The target is the epsilon subunit of bacterial F0F1 ATP synthase.

Target sequence: MSDFFDLTIYSPEDIIFNNQAVELNATNSVGDFGILPGHTFFSSNIISCNLTFKSKEGTLKKYKVGPGLISVKSDKVIVVLETAENINI

Starting nanobody, numbered sequentially rather than by an antibody scheme: EVQLVESGGGLVEAGGSLRLSCVASGLTSRIFLMAWFRQVPGQEREFVSHILWSTGSTYYADSVKGRFTISRDNAKNAMYLQMNELKPDDTAVYYCAARTGPGVYSTSPGFYDFWGQGTQVTVSS

The predicted pose of the binder on its target:
């Protein structure tokens, strides 16, 4: 069914990403975690870390982020970050 | 539900290698993720590596990257950890862990539903 999830990433200044993705990785206070498509429910804090995600086209994106929150409801993933800086490569 | 049994631990000289095995039984068709953790007495369990059961995708802690290799054999319901270039700091009890809920994975011990009893790895200098 779900080869992708819908990913929206907000910063105070902009919508950094709003499209489908196949994977997201970040860090919370107890360790690293990752999101895959799979109709699940998950909520967590995000600490300052390198956040990465891969679009449905396979493009890897990397950001140095400050604290935030992530909410996963079924195949919809919303990330809200206090700061985010693109650090491609 | 799911039972996990580790084997392959032992005493090895620094620079040597060991291969750990974890065999799963019970409701194994529900396994989404399997992992290795390790623990030194008096410390919290430390993430070592995990593998997504359906895809074979792997992830490693920085401290073991390049030296340890996680793998699986779906036909045997088994996971392996090949540990090369072992160091005294790798001395610990190694635990096999599994999670059955899809869609999210984590390096946190609290994210895993089932645990083995552990196997001791001791690396002498």
């Amino acid at each position: 069914m779900s080869d992708f999830f819908d990913l929206t990433i907000y910063s105070p200044e902009d919508i950094i990403f709003n499209n489908q993705a196949v994977e997201l990785n970040a860090t919370n206070s107890v360790g690293d975690f990752g999101i895959l498509p799979g109709h699940t429910f998950f909520s967590s804090n995000i600490i300052s870390c390198n956040l990465t995600f891969k679009s449905k086209e396979g493009t890897l994106k990397k950001y140095k982020v400050g604290p935030g929150l992530i909410s996963v409801k079924s195949d919809k993933v919303i990330v809200v970050l206090e700061t985010a800086e693109n650090i491609n490569i | 539900e799911v039972q996990l049994v580790e084997s392959g631990g032992g005493l090895v000289e620094a620079g040597g290698s060991l291969r750990l095995s974890c065999v799963a039984s019970g409701l194994t068709s529900r396994i989404f993720l399997m992992a290795w953790f390790r623990q030194v007495p008096g410390q919290e369990r430390e993430f070592v590596s995990h593998i997504l059961w359906s895809t074979g995708s792997t992830y490693y802690a920085d401290s073991v990257k390049g030296r340890f290799t996680i793998s699986r054999d779906n036909a045997k319901n088994a996971m392996y950890l090949q540990m090369n270039e072992l160091k005294p700091d790798d001395t610990a009890v190694y635990y096999c862990a599994a999670r059955t809920g899809p869609g999210v994975y984590s390096t946190s011990p609290g994210f895993y539903d089932f645990w083995g009893q552990g196997t001791q790895v001791t690396v002498s200098s």

All structures and outcomes described here are predictions from a structural model, plausible but not confirmed by measurement.

The Y105L mutation, in the binder's CDR3 loop, is computed to be unfavorable relative to the starting design, which serves as the reference. Tyr105 hydrogen-bonds to the target's Glu23 and Asn25, pairs its backbone with Gly34, and rests against Gly34 and Leu36. Leucine is hydrophobic but has no polar group, so the loss of side-chain hydrogen bonding may be the cost. The mutant cannot be placed reliably on the target, and the reference keeps its tyrosine.

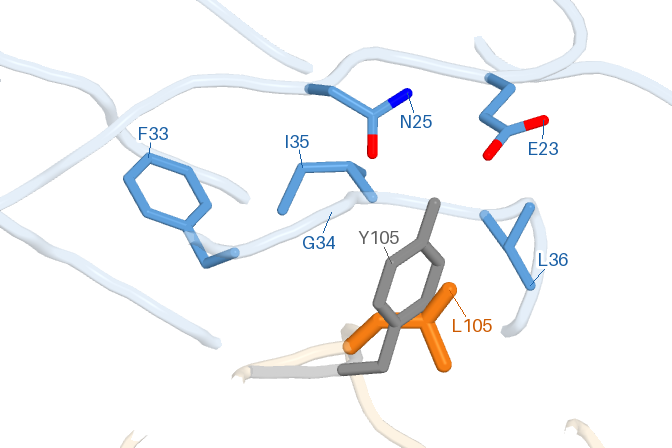
Y105L laid onto the reference pose, with the old side chain gray, the new one orange, and target residues including Glu23, Asn25, Gly34 and Leu36 blue. In every panel, a dashed line is a polar contact in that particular model; the description keeps to bonds found in a majority of the models.

Further along CDR3, the S108G mutant is predicted to bind worse than the reference. Ser108 only grazes Val30, in a loop of the target, and with glycine there is no dependable model of the complex. So faint a contact hardly explains the result. One possibility is that glycine loosens the binder's backbone, making the bound shape more costly to adopt.

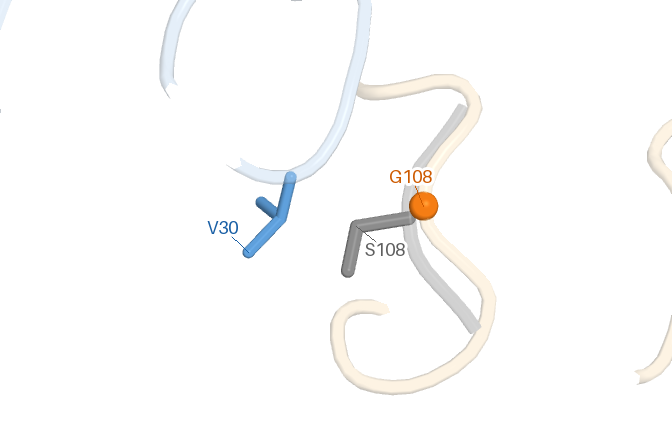
S108G, shown with the target's Val30.

T107N, also in CDR3, is expected to reduce affinity. Thr107 is closely engaged with Asp32 on a target strand: their backbones pair, the threonine hydroxyl bonds to the aspartate's backbone, and the residues lie snugly together. Asparagine can also form hydrogen bonds, but it carries its polar atoms farther out and lacks a branch at the beta carbon. It probably cannot reproduce this short-range fit, although its own contacts are uncertain.

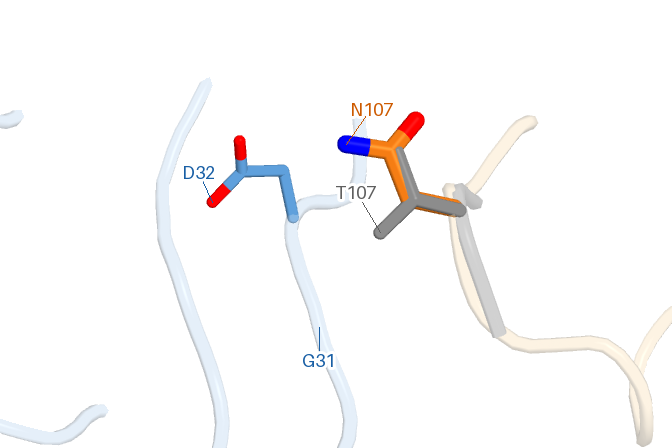
T107N superimposed on the reference pose, beside the target's Gly31 and Asp32.

The S108T mutant ranks lower than the reference. Threonine keeps the serine hydroxyl and adds a methyl group, at a binder position that makes only glancing contact with the target's Val30. Even so, no trustworthy binding arrangement emerges, and the contacts do not say why. A chemically conservative substitution is not necessarily a neutral one.

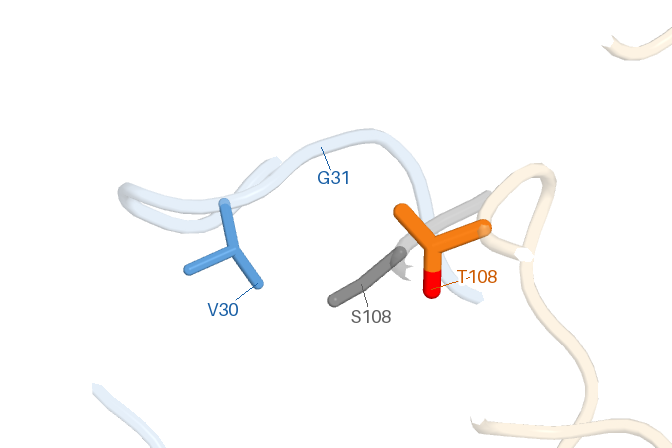
S108T, with the target's Val30 and Gly31.

With Y105R, the nanobody is a poorer predicted binder. On paper, arginine could replace the tyrosine's hydrogen bond to the target's Glu23 with a salt bridge, but the prediction gives no settled complex to support that idea. The tyrosine also lies against the target's Gly34 and Leu36, and a long, flexible, charged side chain may be ill suited to that largely nonpolar patch.

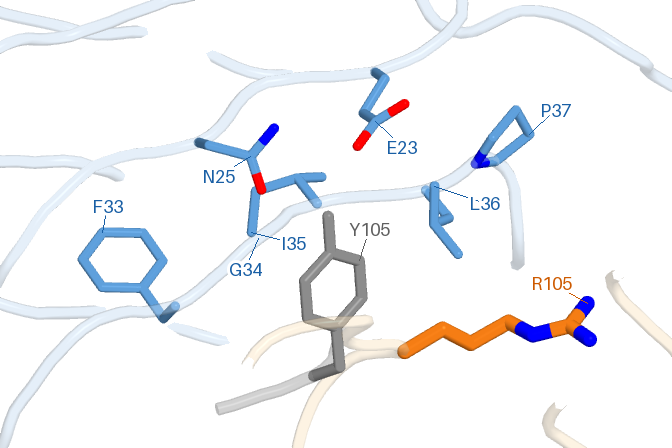
Y105R among target residues including Glu23, Asn25, Gly34 and Leu36.

The CDR3 mutation V104T is computed to be unfavorable. Val104 nestles against Ile35 and Phe42, hydrophobic residues on the target's strands. Threonine has almost the same shape as valine, with a hydroxyl in place of one methyl, so the comparison mainly tests polarity. The mutant's placement is unresolved, but a reasonable inference is that the hydroxyl would give up water without finding a partner on these side chains.

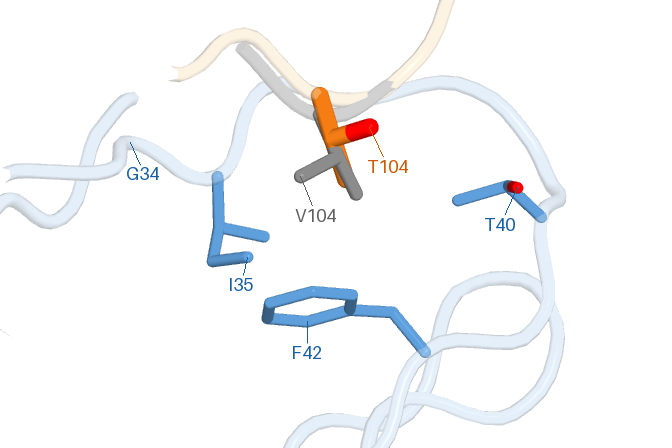
V104T, with the target's Gly34, Ile35, Thr40 and Phe42.

S106Y, in the same stretch of CDR3, gives a mutant that is predicted to bind worse. Ser106 hydrogen-bonds to the backbone of the target's Asp32 and sits against Phe33. Tyrosine also has a hydroxyl, but at the far end of a bulky ring, where it is unlikely to make the same bond. No clear bound structure is obtained, and lack of room is a plausible cause.

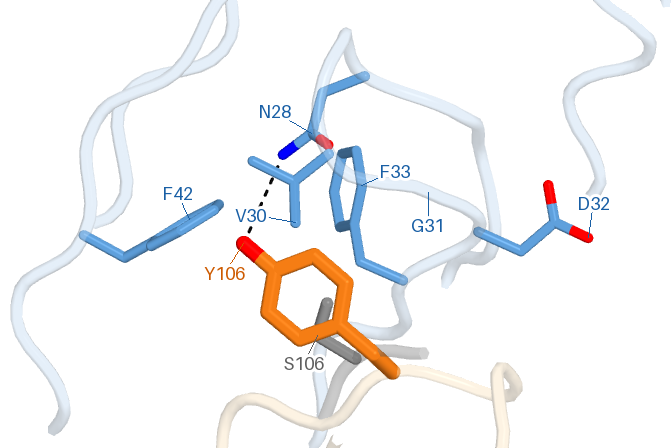
S106Y amid target residues including Val30, Asp32, Phe33 and Phe42.

The T107Y mutant ranks lower, so the starting design remains the reference. The mutation removes the short hydroxyl-bearing side chain that bonds to the backbone of the target's Asp32, and a large ring could also disturb the backbone pairing there. Where the tyrosine would sit is uncertain. Taken with T107N, the result suggests that this site depends on threonine's particular geometry more than on polarity alone.

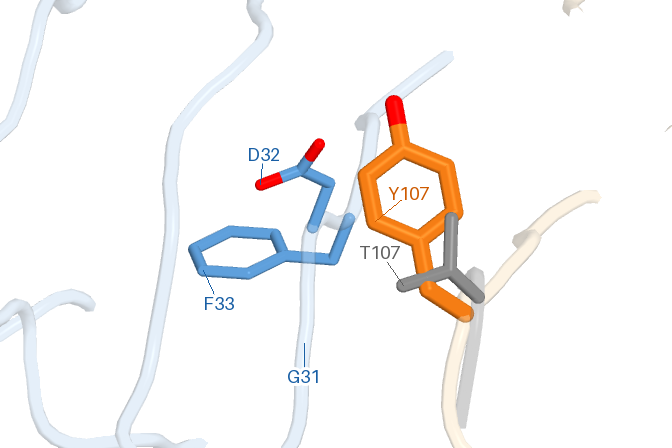
T107Y overlaid on the reference pose, near the target's Gly31, Asp32 and Phe33.

S108W is expected to enhance affinity greatly, and this mutant becomes the reference. Where serine merely brushes the target's Val30, tryptophan makes a real packing contact with it. The broad indole ring probably covers hydrophobic surface that glycine, serine and threonine are too small to bury. Elsewhere, the binder's Phe111 loses its contact with the target's Phe42, so that interaction appears to be dispensable here. A position that scarcely reaches the target can offer room for a much larger side chain.

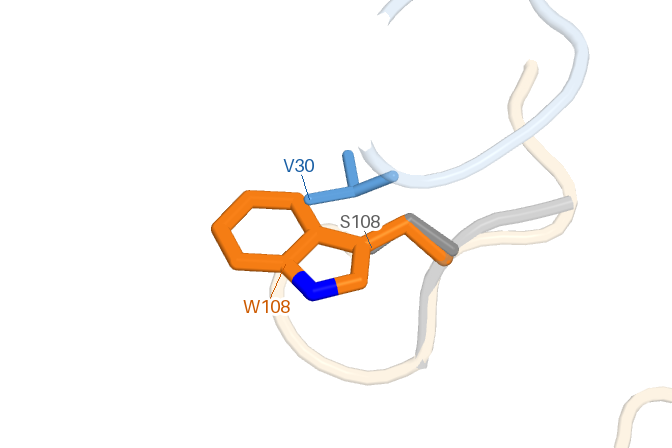
S108W, shown with the target's Val30.

Made on the Trp108 reference, the Y105T mutant is a better predicted binder and becomes the reference in turn, carrying both mutations. Before the change, Tyr105 hydrogen-bonds to the target's Glu23 and Asn25 and lies against Glu23, Phe33, Gly34 and Leu36. Threonine gives these up, but keeps the backbone pairing with Gly34 and adds a bond from its hydroxyl to that residue's backbone. Meanwhile, the binder's Tyr59, in CDR2, gains packing against the target's Asp32, and the binder's Ser106 loses its bond to the Asp32 backbone.

A short hydroxyl that reinforces the backbone pairing may suit this site more than the ring does, and neither leucine nor arginine offers one. Those mutants carry Ser108, however, so the comparison is not exact.

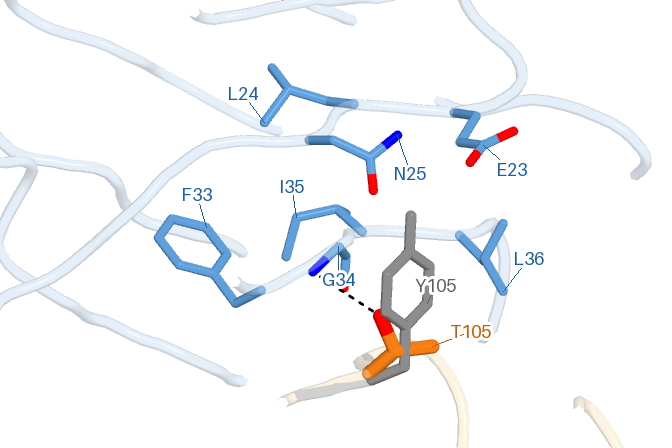
Y105T with target residues including Glu23, Asn25, Phe33, Gly34 and Leu36.

The S106N mutant is predicted to bind far worse than the new reference. Ser106 now makes only marginal contact with the target's Asp32 and Phe33, so lost interactions do not account for a drop this large. With asparagine, the binder finds no convincing position on the target. As with tyrosine, the added bulk may interfere with the close approach of the neighboring binder residues to the target strand.

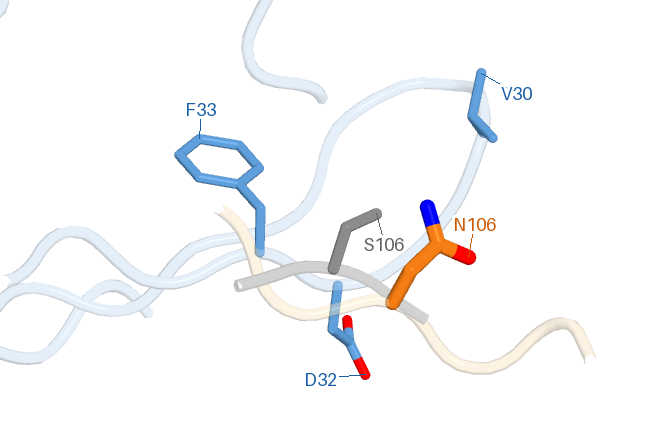
S106N beside the target's Val30, Asp32 and Phe33.

P102Y, earlier in CDR3, is computed to be strongly unfavorable. Pro102 hydrogen-bonds through its backbone to Thr40 in a target loop. Tyrosine has the same backbone carbonyl and could in principle keep that bond, yet the mutant yields no reliable complex. Proline's ring restricts the backbone and may hold the carbonyl in place, or tyrosine may simply be too large. This mutant alone cannot separate those explanations.

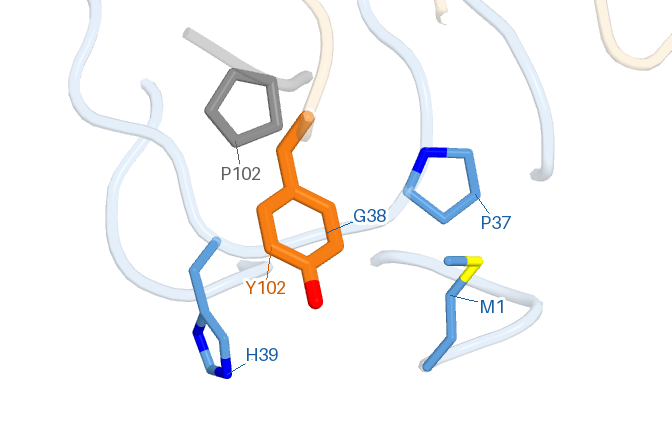
P102Y, with the target's Met1, Pro37, Gly38 and His39.

V104I leaves predicted binding about the same, and the reference keeps valine. Valine contacts the target's Ile35 and Phe42, whereas isoleucine leans on Thr40 and Phe42. Both side chains are hydrophobic and branch at the beta carbon. The extra carbon seems to be accommodated by exchanging one contact for another, with no net benefit.

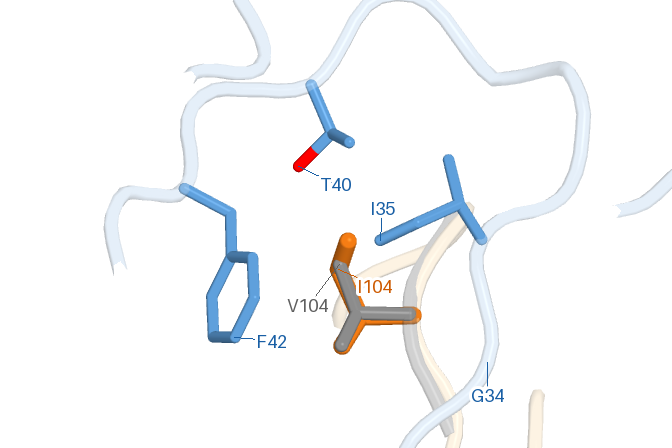
V104I near the target's Gly34, Ile35, Thr40 and Phe42.

The V104L mutant ranks far lower than the reference. Leucine loses valine's close fit with the target's Ile35 and Phe42 and only skims Gly34 and Ile35. The binder shifts on the target, and its Pro102 no longer bonds to the target's Thr40. Leucine and isoleucine have the same atoms, but leucine branches one carbon farther from the backbone. Together with V104T, this points to a site that needs both nonpolar character and a beta-branched shape.

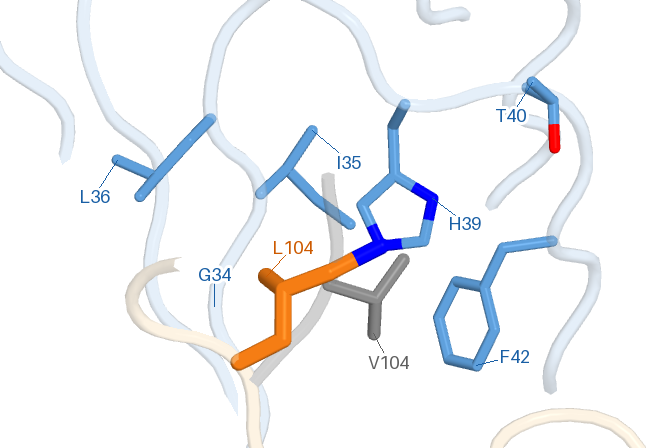
V104L among target residues including Gly34, Ile35, Thr40 and Phe42.

S106E is expected to reduce affinity sharply. Serine touches the target's Asp32 and Phe33 only lightly, and the contacts of glutamate cannot be assigned with any assurance. A negative charge near Asp32 could be repelled. However, uncharged asparagine and tyrosine are also unfavorable in the predictions, so size is the simpler inference across this position.

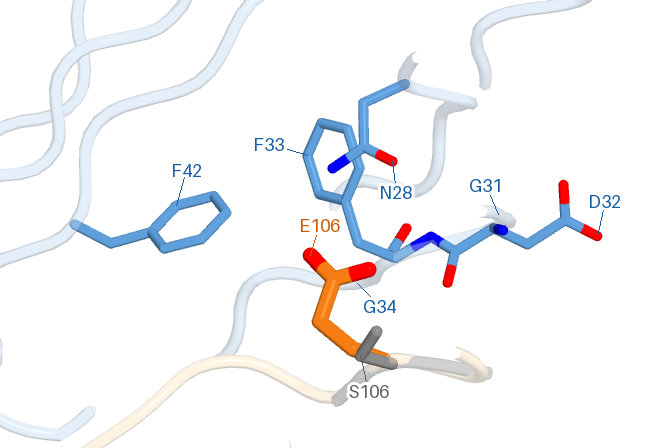
S106E laid onto the reference pose, with target residues including Asp32, Phe33 and Gly34.

T105N produces a much poorer predicted binder, and the reference is unchanged. Thr105 holds the backbone of the target's Gly34 with both its own backbone and its hydroxyl, while the asparagine mutant has no well-defined binding mode. Its amide probably has an unsuitable reach and orientation to stand in for that hydroxyl, echoing the same substitution at binder position 107.

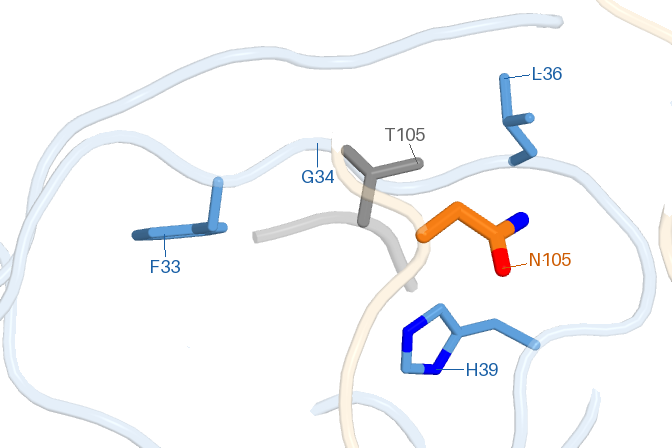
T105N, with the target's Phe33, Gly34, Leu36 and His39.

The best design overall carries S108W and Y105T. It is predicted to bind far better than the starting nanobody, and its interface is modelled with confidence.

Final sequence: EVQLVESGGGLVEAGGSLRLSCVASGLTSRIFLMAWFRQVPGQEREFVSHILWSTGSTYYADSVKGRFTISRDNAKNAMYLQMNELKPDDTAVYYCAARTGPGVTSTWPGFYDFWGQGTQVTVSS

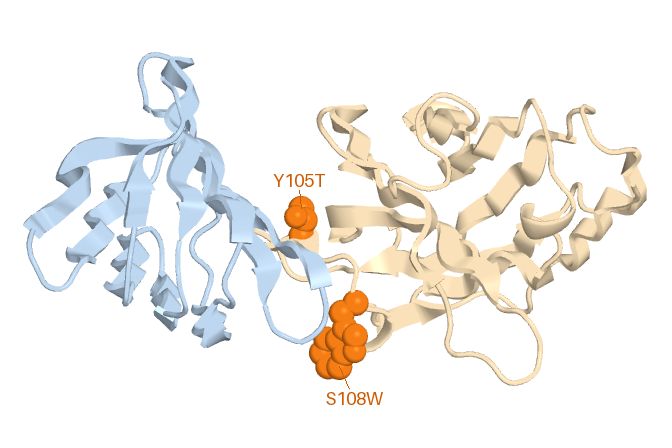
The whole final complex, with the target pale blue, the binder pale orange, and the side chains introduced by Y105T and S108W as orange spheres.

For this target, the predictions favor a binder whose CDR3 runs closely along the strand from Gly31 to Ile35 and into the loop beyond. Backbone pairing joins the binder's Gly103, Thr105 and Thr107 to the target's Leu36, Gly34 and Asp32, respectively, and the backbone of the binder's Pro102 bonds to the target's Thr40. Threonine is the preferred residue among those tried at binder positions 105 and 107, apparently because its short hydroxyl also reaches the target's backbone.

Around this core, the predictions favor well-matched hydrophobic side chains: valine or isoleucine at binder position 104, against the target's Phe42, and tryptophan at position 108, over the target's Val30. Binder position 106 appears best kept small, as serine. In CDR2, Leu52 rests on the target's Leu36 and Tyr59 engages the target's Asp32, although no mutant tests their importance.

The changes computed to be unfavorable, and so worth avoiding in the binder, are tyrosine in place of Pro102, threonine or leucine at 104, leucine, arginine or asparagine at 105, larger side chains at 106 and 107, and glycine or threonine at 108.